Researcher: The target is a DNA-binding protein from Alcanivorax: MALLLKGNVLGYKKVARTNNKTGEVIEQHYVGIQVPKENGYDGEAITYDIRISKQLFSEGLAAHYEKFKGQEVYVPVFPSVWKGEKSAGINWFFSGDGKPKGVKA

The starting binder is a nanobody, numbered sequentially along its chain: QVKLQESGGGLVQPGGSLRLSCASSVPISSLSTMGWYRQAPGKQRELVAGINSAGNIEYADSVKGRFTISRDDAKNTVFLQMNSLTTEDTAVYYCNADRLSYEGYSDYWGQGTQVTVSS

Computed backbone of the complex, before any changes:
């Protein structure tokens, strides 16, 4: 199942993360999508970090999204739920080829 | 169908200037990005400068400070002002535009205009 996230493209970022069990440092790649916060103050927004898979990164998806920085787009995404001992959350991933779609004129 | 037409290329001496123009058959406000790429013989096509509808501008490192991209929405035209030209800038320069629609992504290219920097 695929979902579309509508928001403004913030751009690409790279994050280094350490696996707490192995000590391995892994670089992870994201595109930030800014969405107005429901029931928020005027101008208040939240950011979704959409994770770029190794395959999509090698295909240039990060550079592709950089072209649309500041524009509102539809982003194809899917959620992946994770659950730890004290918390749970959602990692958002690009679905399909990950390429954005336009909003109406 | 979006049509892009470049003009302003030619022969110029090192240190000289040229201004390239790219006229669009549709309002450039309807396009998501516009920009200039170049390709020298035997080399890959490379981005020179880009401007998007949100005002974000990007330049290749090799042209920063020398080239300026701009747009004139009333004229449906994007410009590339090229100053302090060197022989390394000799290439065919292509206008490019991208459009995002609900159906997806499309890109459009002009025919290209030759820029030759030579004594």
């Amino acid at each position: 199942m695929a979902l579309l996230l509508k928001g403004n493209v913030l751009g690409y970022k790279k994050v280094a993360r350490t696996n707490n069990k192995t000590g391995e440092v892994i670089e992870q790649h994201y595109v930030g999508i800014q969405v107005p916060k429901e029931n928020g103050y005027d101008g208040e927004a939240i950011t979704y970090d959409i994770r770029i898979s190794k395959q999509l990164f090698s295909e240039g998806l990060a550079a592709h999204y950089e072209k649309f920085k500041g524009q509102e787009v539809y982003v194809p995404v899917f959620p992946s739920v994770w659950k730890g001992e004290k918390s749970a959350g959602i990692n958002w991933f690009f679905s399909g080829d990950g390429k954005p779609k336009g909003v109406k004129a | 169908q979006v049509k892009l037409q470049e003009s302003g290329g030619g022969l110029v001496q090192p240190g000289g200037s040229l201004r390239l123009s790219c006229a669009s058959s549709v309002p450039i406000s309807s396009l998501s990005t516009m920009g200039w790429y170049r390709q020298a013989p035997g080399k890959q096509r490379e981005l020179v400068a880009g401007i998007n509808s949100a005002g974000n501008i990007e330049y290749a490192d090799s042209v920063k400070g020398r080239f300026t991209i701009s747009r004139d929405d009333a004229k449906n035209t994007v410009f590339l002002q090229m100053n302090s030209l060197t022989t390394e800038d000799t290439a065919v320069y292509y206008c490019n535009a991208d459009r995002l629609s609900y159906e997806g992504y499309s890109d459009y290219w002009g025919q290209g205009t030759q820029v030759t920097v030579s004594s």

Where do they meet?

Modeller: Around the target's helical His64, Lys67 and Phe68, the following residues through Tyr74, and a loop near Pro100. Every structure and effect described here is computed, not measured.

Researcher: The first round changes the binder's tyrosine 105 to serine, in CDR3. Is predicted binding tighter or looser?

Modeller: Much tighter, making this the current lead. Tyr105 packed against the target's His64 and Phe68 and hydrogen-bonded to Lys67, whereas serine only grazes Pro100. The binder's Leu100, however, gains contact with target Lys101 and Gly102. In this starting pose, the ring may have kept the loop from settling.

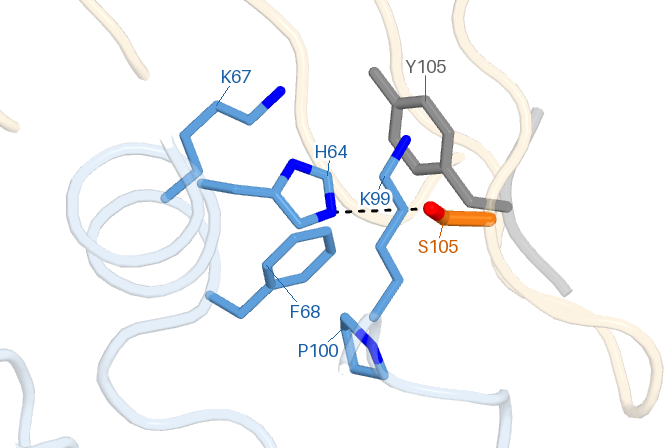
Tyrosine 105 to serine near target His64, Lys67 and Phe68, with the old side chain gray, the new one orange and target residues blue. Each close-up shows one of several predicted models, with close polar atoms joined by dashes; only those that persist from model to model count as bonds in the text.

Researcher: Briefly: glycine 104 to serine, next door, and predicted binding?

Modeller: Improves it, so it stays. Glycine hardly reached the target; serine makes a backbone hydrogen bond with target Gly102, perhaps by steadying the loop. A few packing contacts disappear, but the binder's framework Tyr37 and Leu47 now reach target Lys67 and Ala63, respectively.

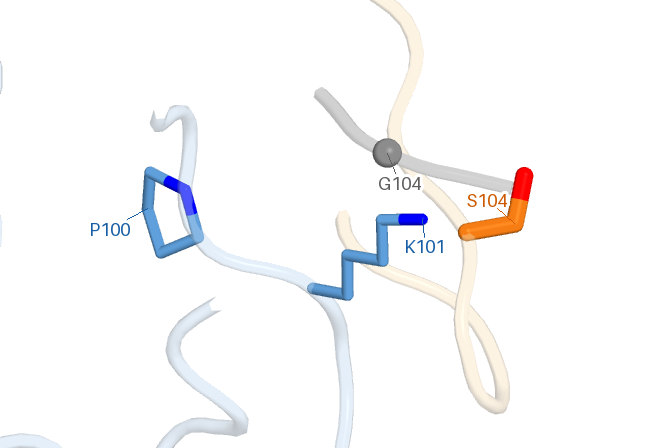
Glycine 104 to serine beside target Pro100 and Lys101.

Researcher: Are asparagine 96 to tryptophan and aspartate 98 to tryptophan, both in CDR3, expected to enhance or reduce affinity?

Modeller: Expected to reduce it sharply, so the lead stands. Asn96 hydrogen-bonded to the target's Lys67, and Asp98 formed a salt bridge with it. The variant has no reliable pose, but two bulky rings presumably serve that positive charge poorly.

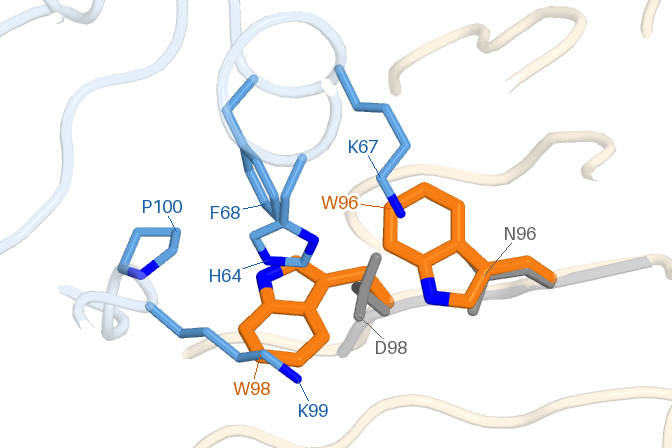
Tryptophans 96 and 98, laid onto the earlier pose, near target Lys67 and Phe68.

Researcher: Would serine 101 to glycine with tyrosine 102 to aspartate make a stronger or weaker candidate?

Modeller: Far weaker, by prediction, and both are dropped. Ser101 bonded to target Gly102 through its backbone, while Tyr102 lay against target Lys104 and Ala105. No dependable pose emerges; added flexibility and lost aromatic packing could both contribute.

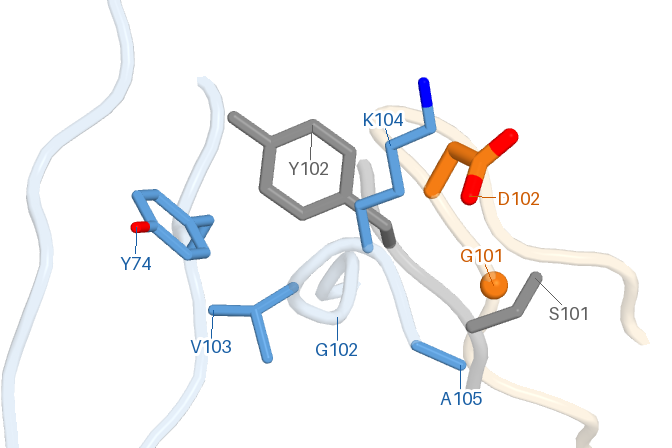
Serine 101 to glycine and tyrosine 102 to aspartate near target Gly102, Lys104 and Ala105.

Researcher: Does threonine 33 to alanine, in CDR1, with glutamate 103 to leucine, in CDR3, tighten or loosen modelled binding?

Modeller: It tightens it, giving a new lead. Ala33 packs on target Lys67 and Phe68 as threonine did. Leu103 loses target Leu4 but keeps Tyr74 and the backbone bond to Gly102, and the binder's Asn56 gains a bond to target Lys69. Leucine may suit the tyrosine ring better than a charge does, though neither replacement is isolated.

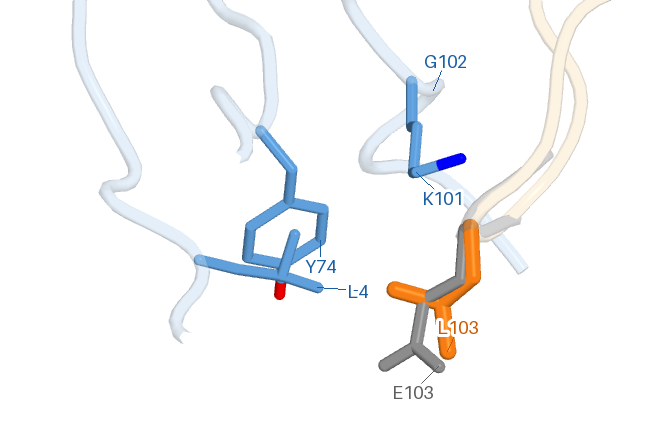
Glutamate 103 to leucine near target Leu4, Tyr74 and Gly102.

Researcher: In CDR2, asparagine 52 to phenylalanine with glutamate 58 to glutamine: the predicted effect?

Modeller: Impairs binding, so neither is kept. Asn52 hydrogen-bonded to the backbone of target Lys67 and Lys69; phenylalanine can only pack nearby. Gln58 removes a like-charge encounter with target Glu66, but also a salt bridge to Lys69. The lost polar contacts plausibly outweigh the gains.

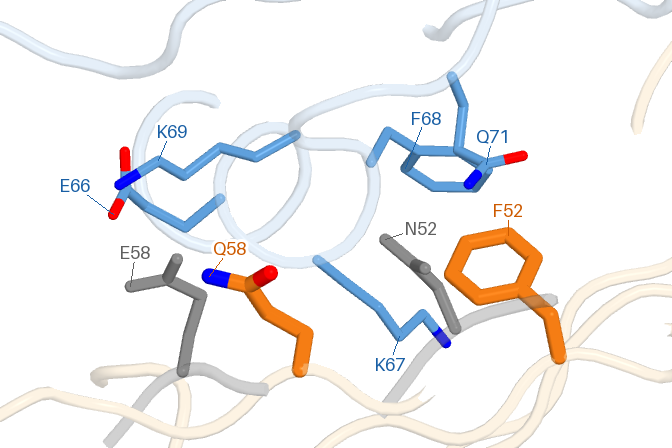
Asparagine 52 to phenylalanine and glutamate 58 to glutamine near target Glu66, Lys67 and Lys69.

Researcher: What is expected of serine 101 to glycine alone?

Modeller: Reduced affinity, leaving the lead unchanged. The backbone bond to target Gly102 survives, so contacts don't explain the loss. Glycine may make the loop too flexible.

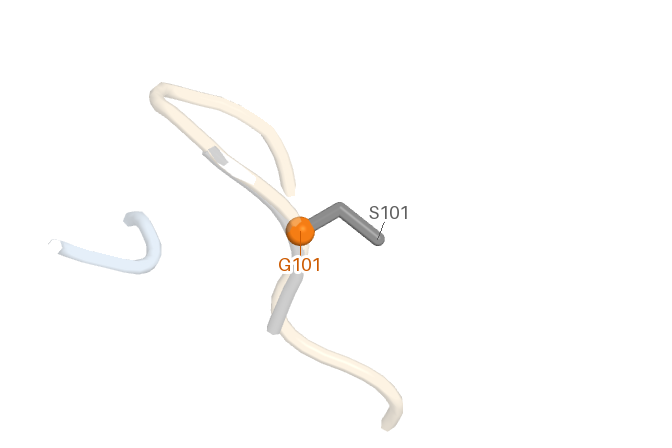
Serine 101 to glycine, with no target residue close enough to be drawn.

Researcher: Is alanine 54 to leucine with glutamate 58 to phenylalanine, both in CDR2, a stronger or weaker candidate?

Modeller: Stronger, the predictions suggest, and it becomes the current lead. Alanine scarcely met the target, while Leu54 rests on its Gly70 and Gln71. Phe58 gives up the salt bridge to target Lys69 but packs against Glu66 without repulsion. Either change could account for the gain.

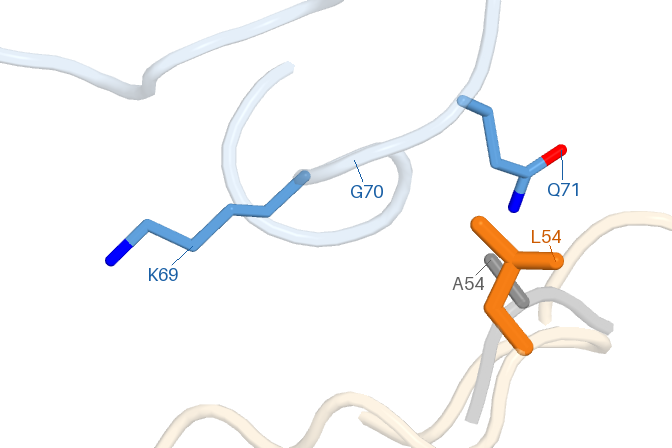
Alanine 54 to leucine beside target Lys69, Gly70 and Gln71.

Researcher: With serine 105 to tyrosine, restoring the original residue, is predicted binding tighter or looser?

Modeller: Neither; it is about the same, and serine stays. The ring now lies against target His64 and Lys99, without its former Lys67 and Phe68 contacts. Its earlier cost apparently depended on the surrounding design.

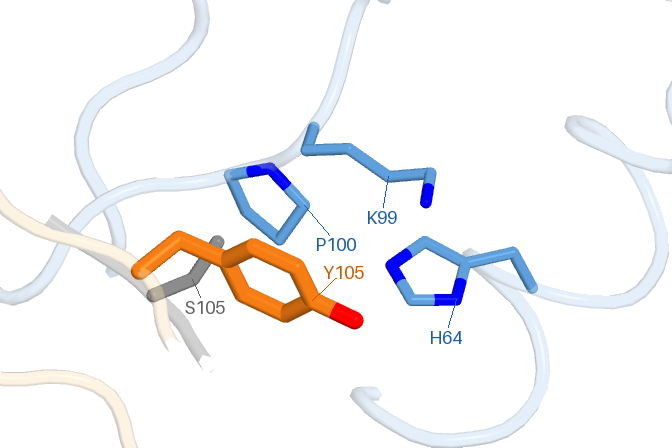
Serine 105 to tyrosine near target His64, Lys99 and Pro100.

Researcher: Briefly: leucine 103 to serine and modelled binding?

Modeller: Impairs it, so leucine remains. The backbone bond to target Gly102 persists, but packing against Tyr74 goes. Both glutamate and leucine reached that ring, suggesting that side-chain length matters here.

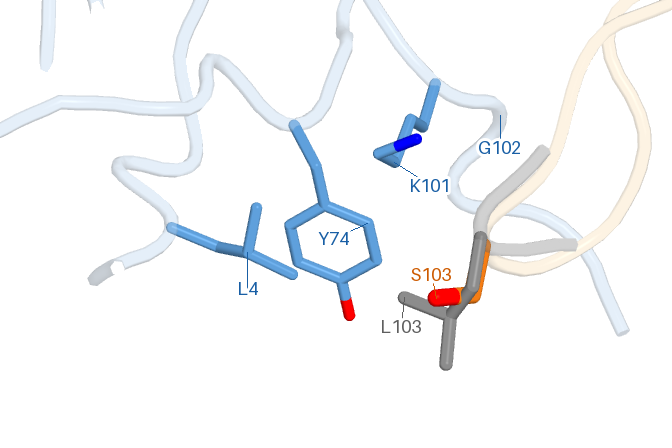
Leucine 103 to serine near target Tyr74 and Gly102.

Researcher: Is serine 104 to glycine expected to enhance or reduce affinity?

Modeller: Expected to reduce it, and serine is retained. This position loses its backbone bond to target Gly102, and the binder's Leu103 loses both its own bond there and its packing on target Tyr74. That supports the idea that serine steadies its neighbours.

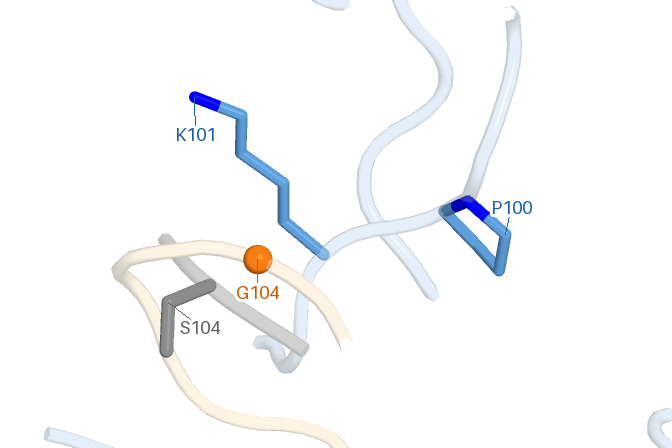
Serine 104 to glycine beside target Pro100 and Lys101.

Researcher: How does serine 53 to phenylalanine, in CDR2, with aspartate 98 to tyrosine fare as a candidate?

Modeller: It is predicted to be much weaker and is set aside. Phe53 packs on target Gln71, which serine only brushed, and Tyr98 meets target His64, Phe68 and Lys99. But the salt bridge to Lys67 is gone, a likely cost that extra packing fails to repay.

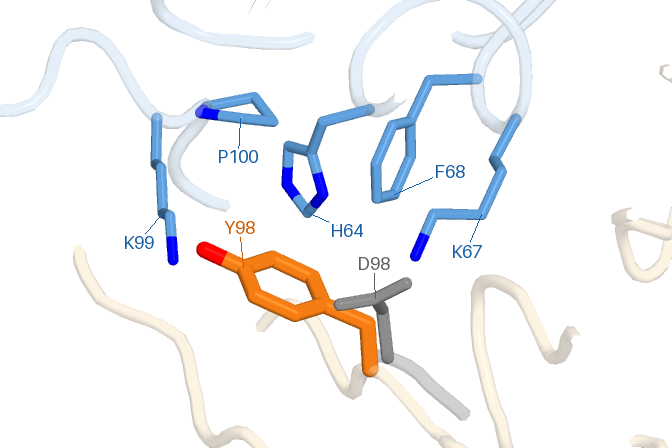
Aspartate 98 to tyrosine near target His64, Lys67, Phe68 and Lys99.

Researcher: Does leucine 100 to tyrosine with tyrosine 102 to aspartate bind more tightly or loosely in the predictions?

Modeller: Far more loosely, so the lead holds. Leu100 sat against target Phe68 and Lys101, and Tyr102 against target Lys104 and Ala105. The variant finds no credible pose. Asp102 has now featured in two such results, which makes it suspect without isolating it.

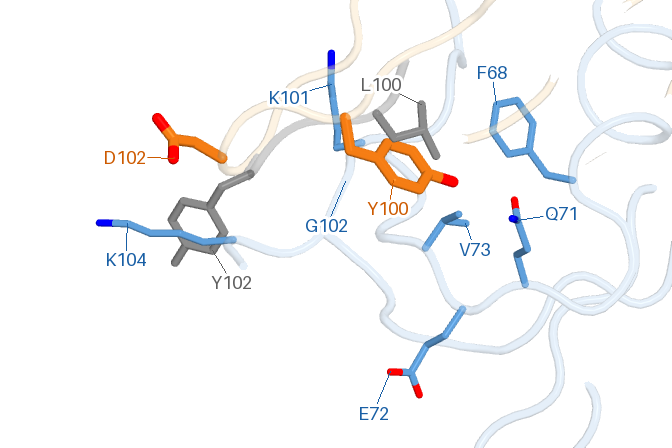
Leucine 100 to tyrosine and tyrosine 102 to aspartate near target Phe68, Lys101 and Lys104.

Researcher: Asparagine 52 to arginine with leucine 100 to phenylalanine: the modelled effect?

Modeller: Impairs binding severely, and neither carries forward. The pose is too uncertain for reading contacts. A long, positive arginine may fit badly where asparagine bonded to the backbone of the target's Lys67 and Lys69.

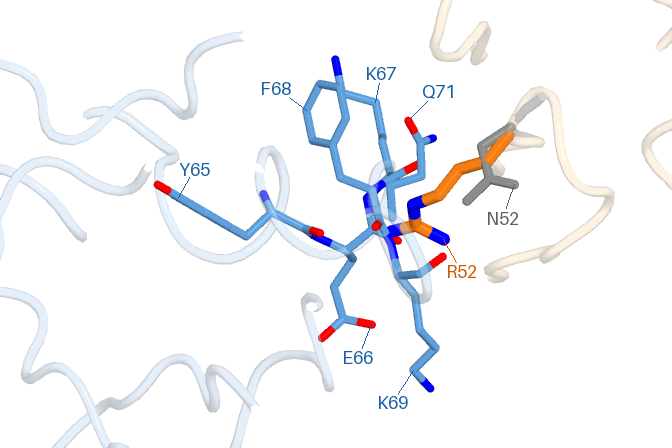
Asparagine 52 to arginine, laid onto the earlier pose, near target Lys67, Lys69 and Gln71.

Researcher: Is asparagine 96 to serine with leucine 100 to phenylalanine expected to be enhancing or reducing?

Modeller: Expected to be neither, so the lead is unchanged. Ser96 loses the hydrogen bond to target Lys67, while Phe100 packs on target Phe68, Val73, Pro100 and Gly102. These effects may cancel, or both be small. Phe100 looks tolerable, pointing to Arg52 in the previous round.

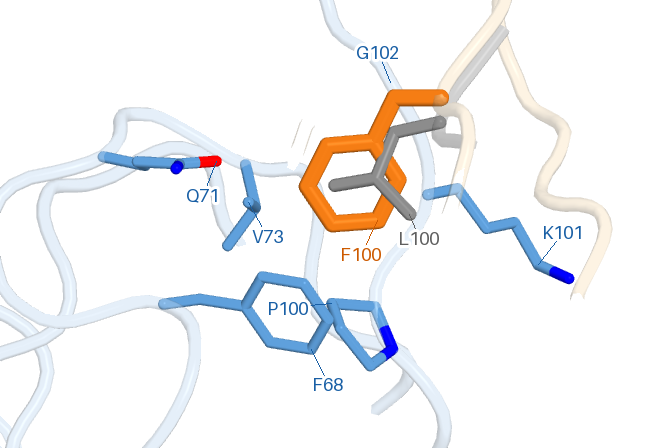
Leucine 100 to phenylalanine near target Phe68, Val73 and Pro100.

Researcher: Would asparagine 52 to glutamine with tyrosine 102 to histidine be stronger or weaker?

Modeller: Much weaker, as modelled, and it is discarded. Gln52 keeps the bonds to the target's backbone, and His102 keeps its packing and adds bonds to target Val103 and Lys104, so these contacts don't explain it. The binder's Leu54 loses target Gly70 and Gln71, hinting that the longer glutamine displaces CDR2.

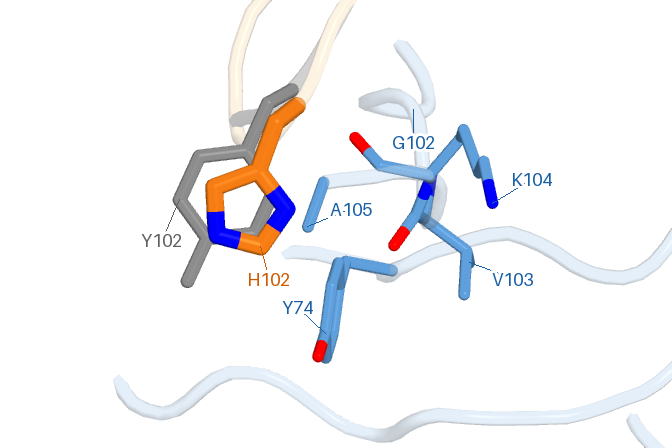
Tyrosine 102 to histidine near target Val103, Lys104 and Ala105.

Researcher: Does asparagine 52 to tyrosine alone tighten or loosen predicted binding?

Modeller: It loosens it greatly, so asparagine stays. Tyrosine only skims target Lys67 and Phe68, and the backbone bonds vanish. The binder's Ser32 and Leu54 also lose contacts, and a new salt bridge from its Asp107 to target Lys99 does not compensate. Asparagine's compact amide seems to anchor this region.

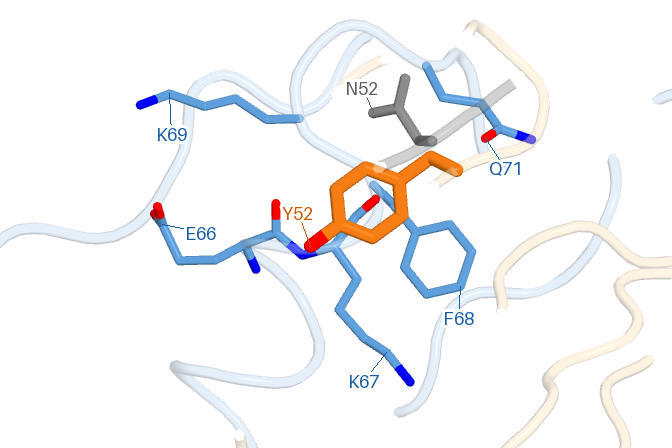
Asparagine 52 to tyrosine near target Lys67, Phe68 and Lys69.

Researcher: Briefly: asparagine 52 to leucine with tyrosine 102 to isoleucine, and predicted binding?

Modeller: Impairs it heavily, and the lead stands. Ile102 still packs on target Lys104 and Ala105, and adds Val103. Leu52 touches target Phe68 but lacks asparagine's hydrogen bonds. The losses elsewhere resemble those with Tyr52, suggesting position 52 as the cause.

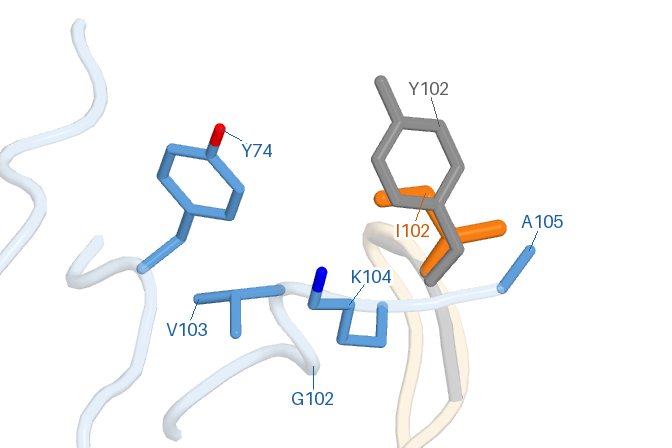
Tyrosine 102 to isoleucine near target Val103, Lys104 and Ala105.

Researcher: Which design comes out best overall?

Modeller: The lead from round eight, with Ala33, Leu54, Phe58, Leu103, Ser104 and Ser105. It has a confidently modelled interface and is predicted to bind far better than the start: QVKLQESGGGLVQPGGSLRLSCASSVPISSLSAMGWYRQAPGKQRELVAGINSLGNIFYADSVKGRFTISRDDAKNTVFLQMNSLTTEDTAVYYCNADRLSYLSSSDYWGQGTQVTVSS

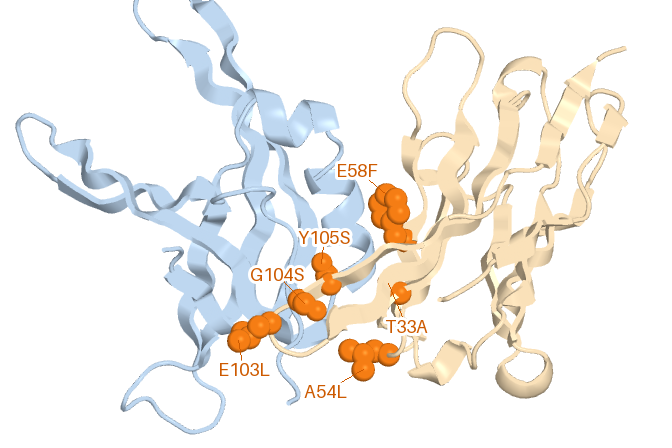
The final complex, target pale blue and binder pale orange, with side chains that differ from the start as orange spheres.

Researcher: What does this target want from a binder?

Modeller: The predictions favor polar partners around the target's Lys67: the binder's Asn52 for its backbone, and Asp98, supported by Tyr37 and Asn96, for its charge. They favor binder residues 101, 103 and 104 bonding backbone to backbone with target Gly102, with serine at 101 and 104.

Hydrophobic side chains appear to suit the surrounding positions: Leu100 or possibly Phe100 against target Phe68, Leu103 against Tyr74, and Leu54 with Phe58 along Gly70, Gln71 and Glu66. Binder position 105 ultimately accepts serine or tyrosine.

The predictions argue against replacing the binder's Asn52, putting glycine at 101 or 104, or shortening Leu103 to serine. Aromatics at 98 and replacements of Tyr102 also look unfavorable, though those appear only alongside other changes.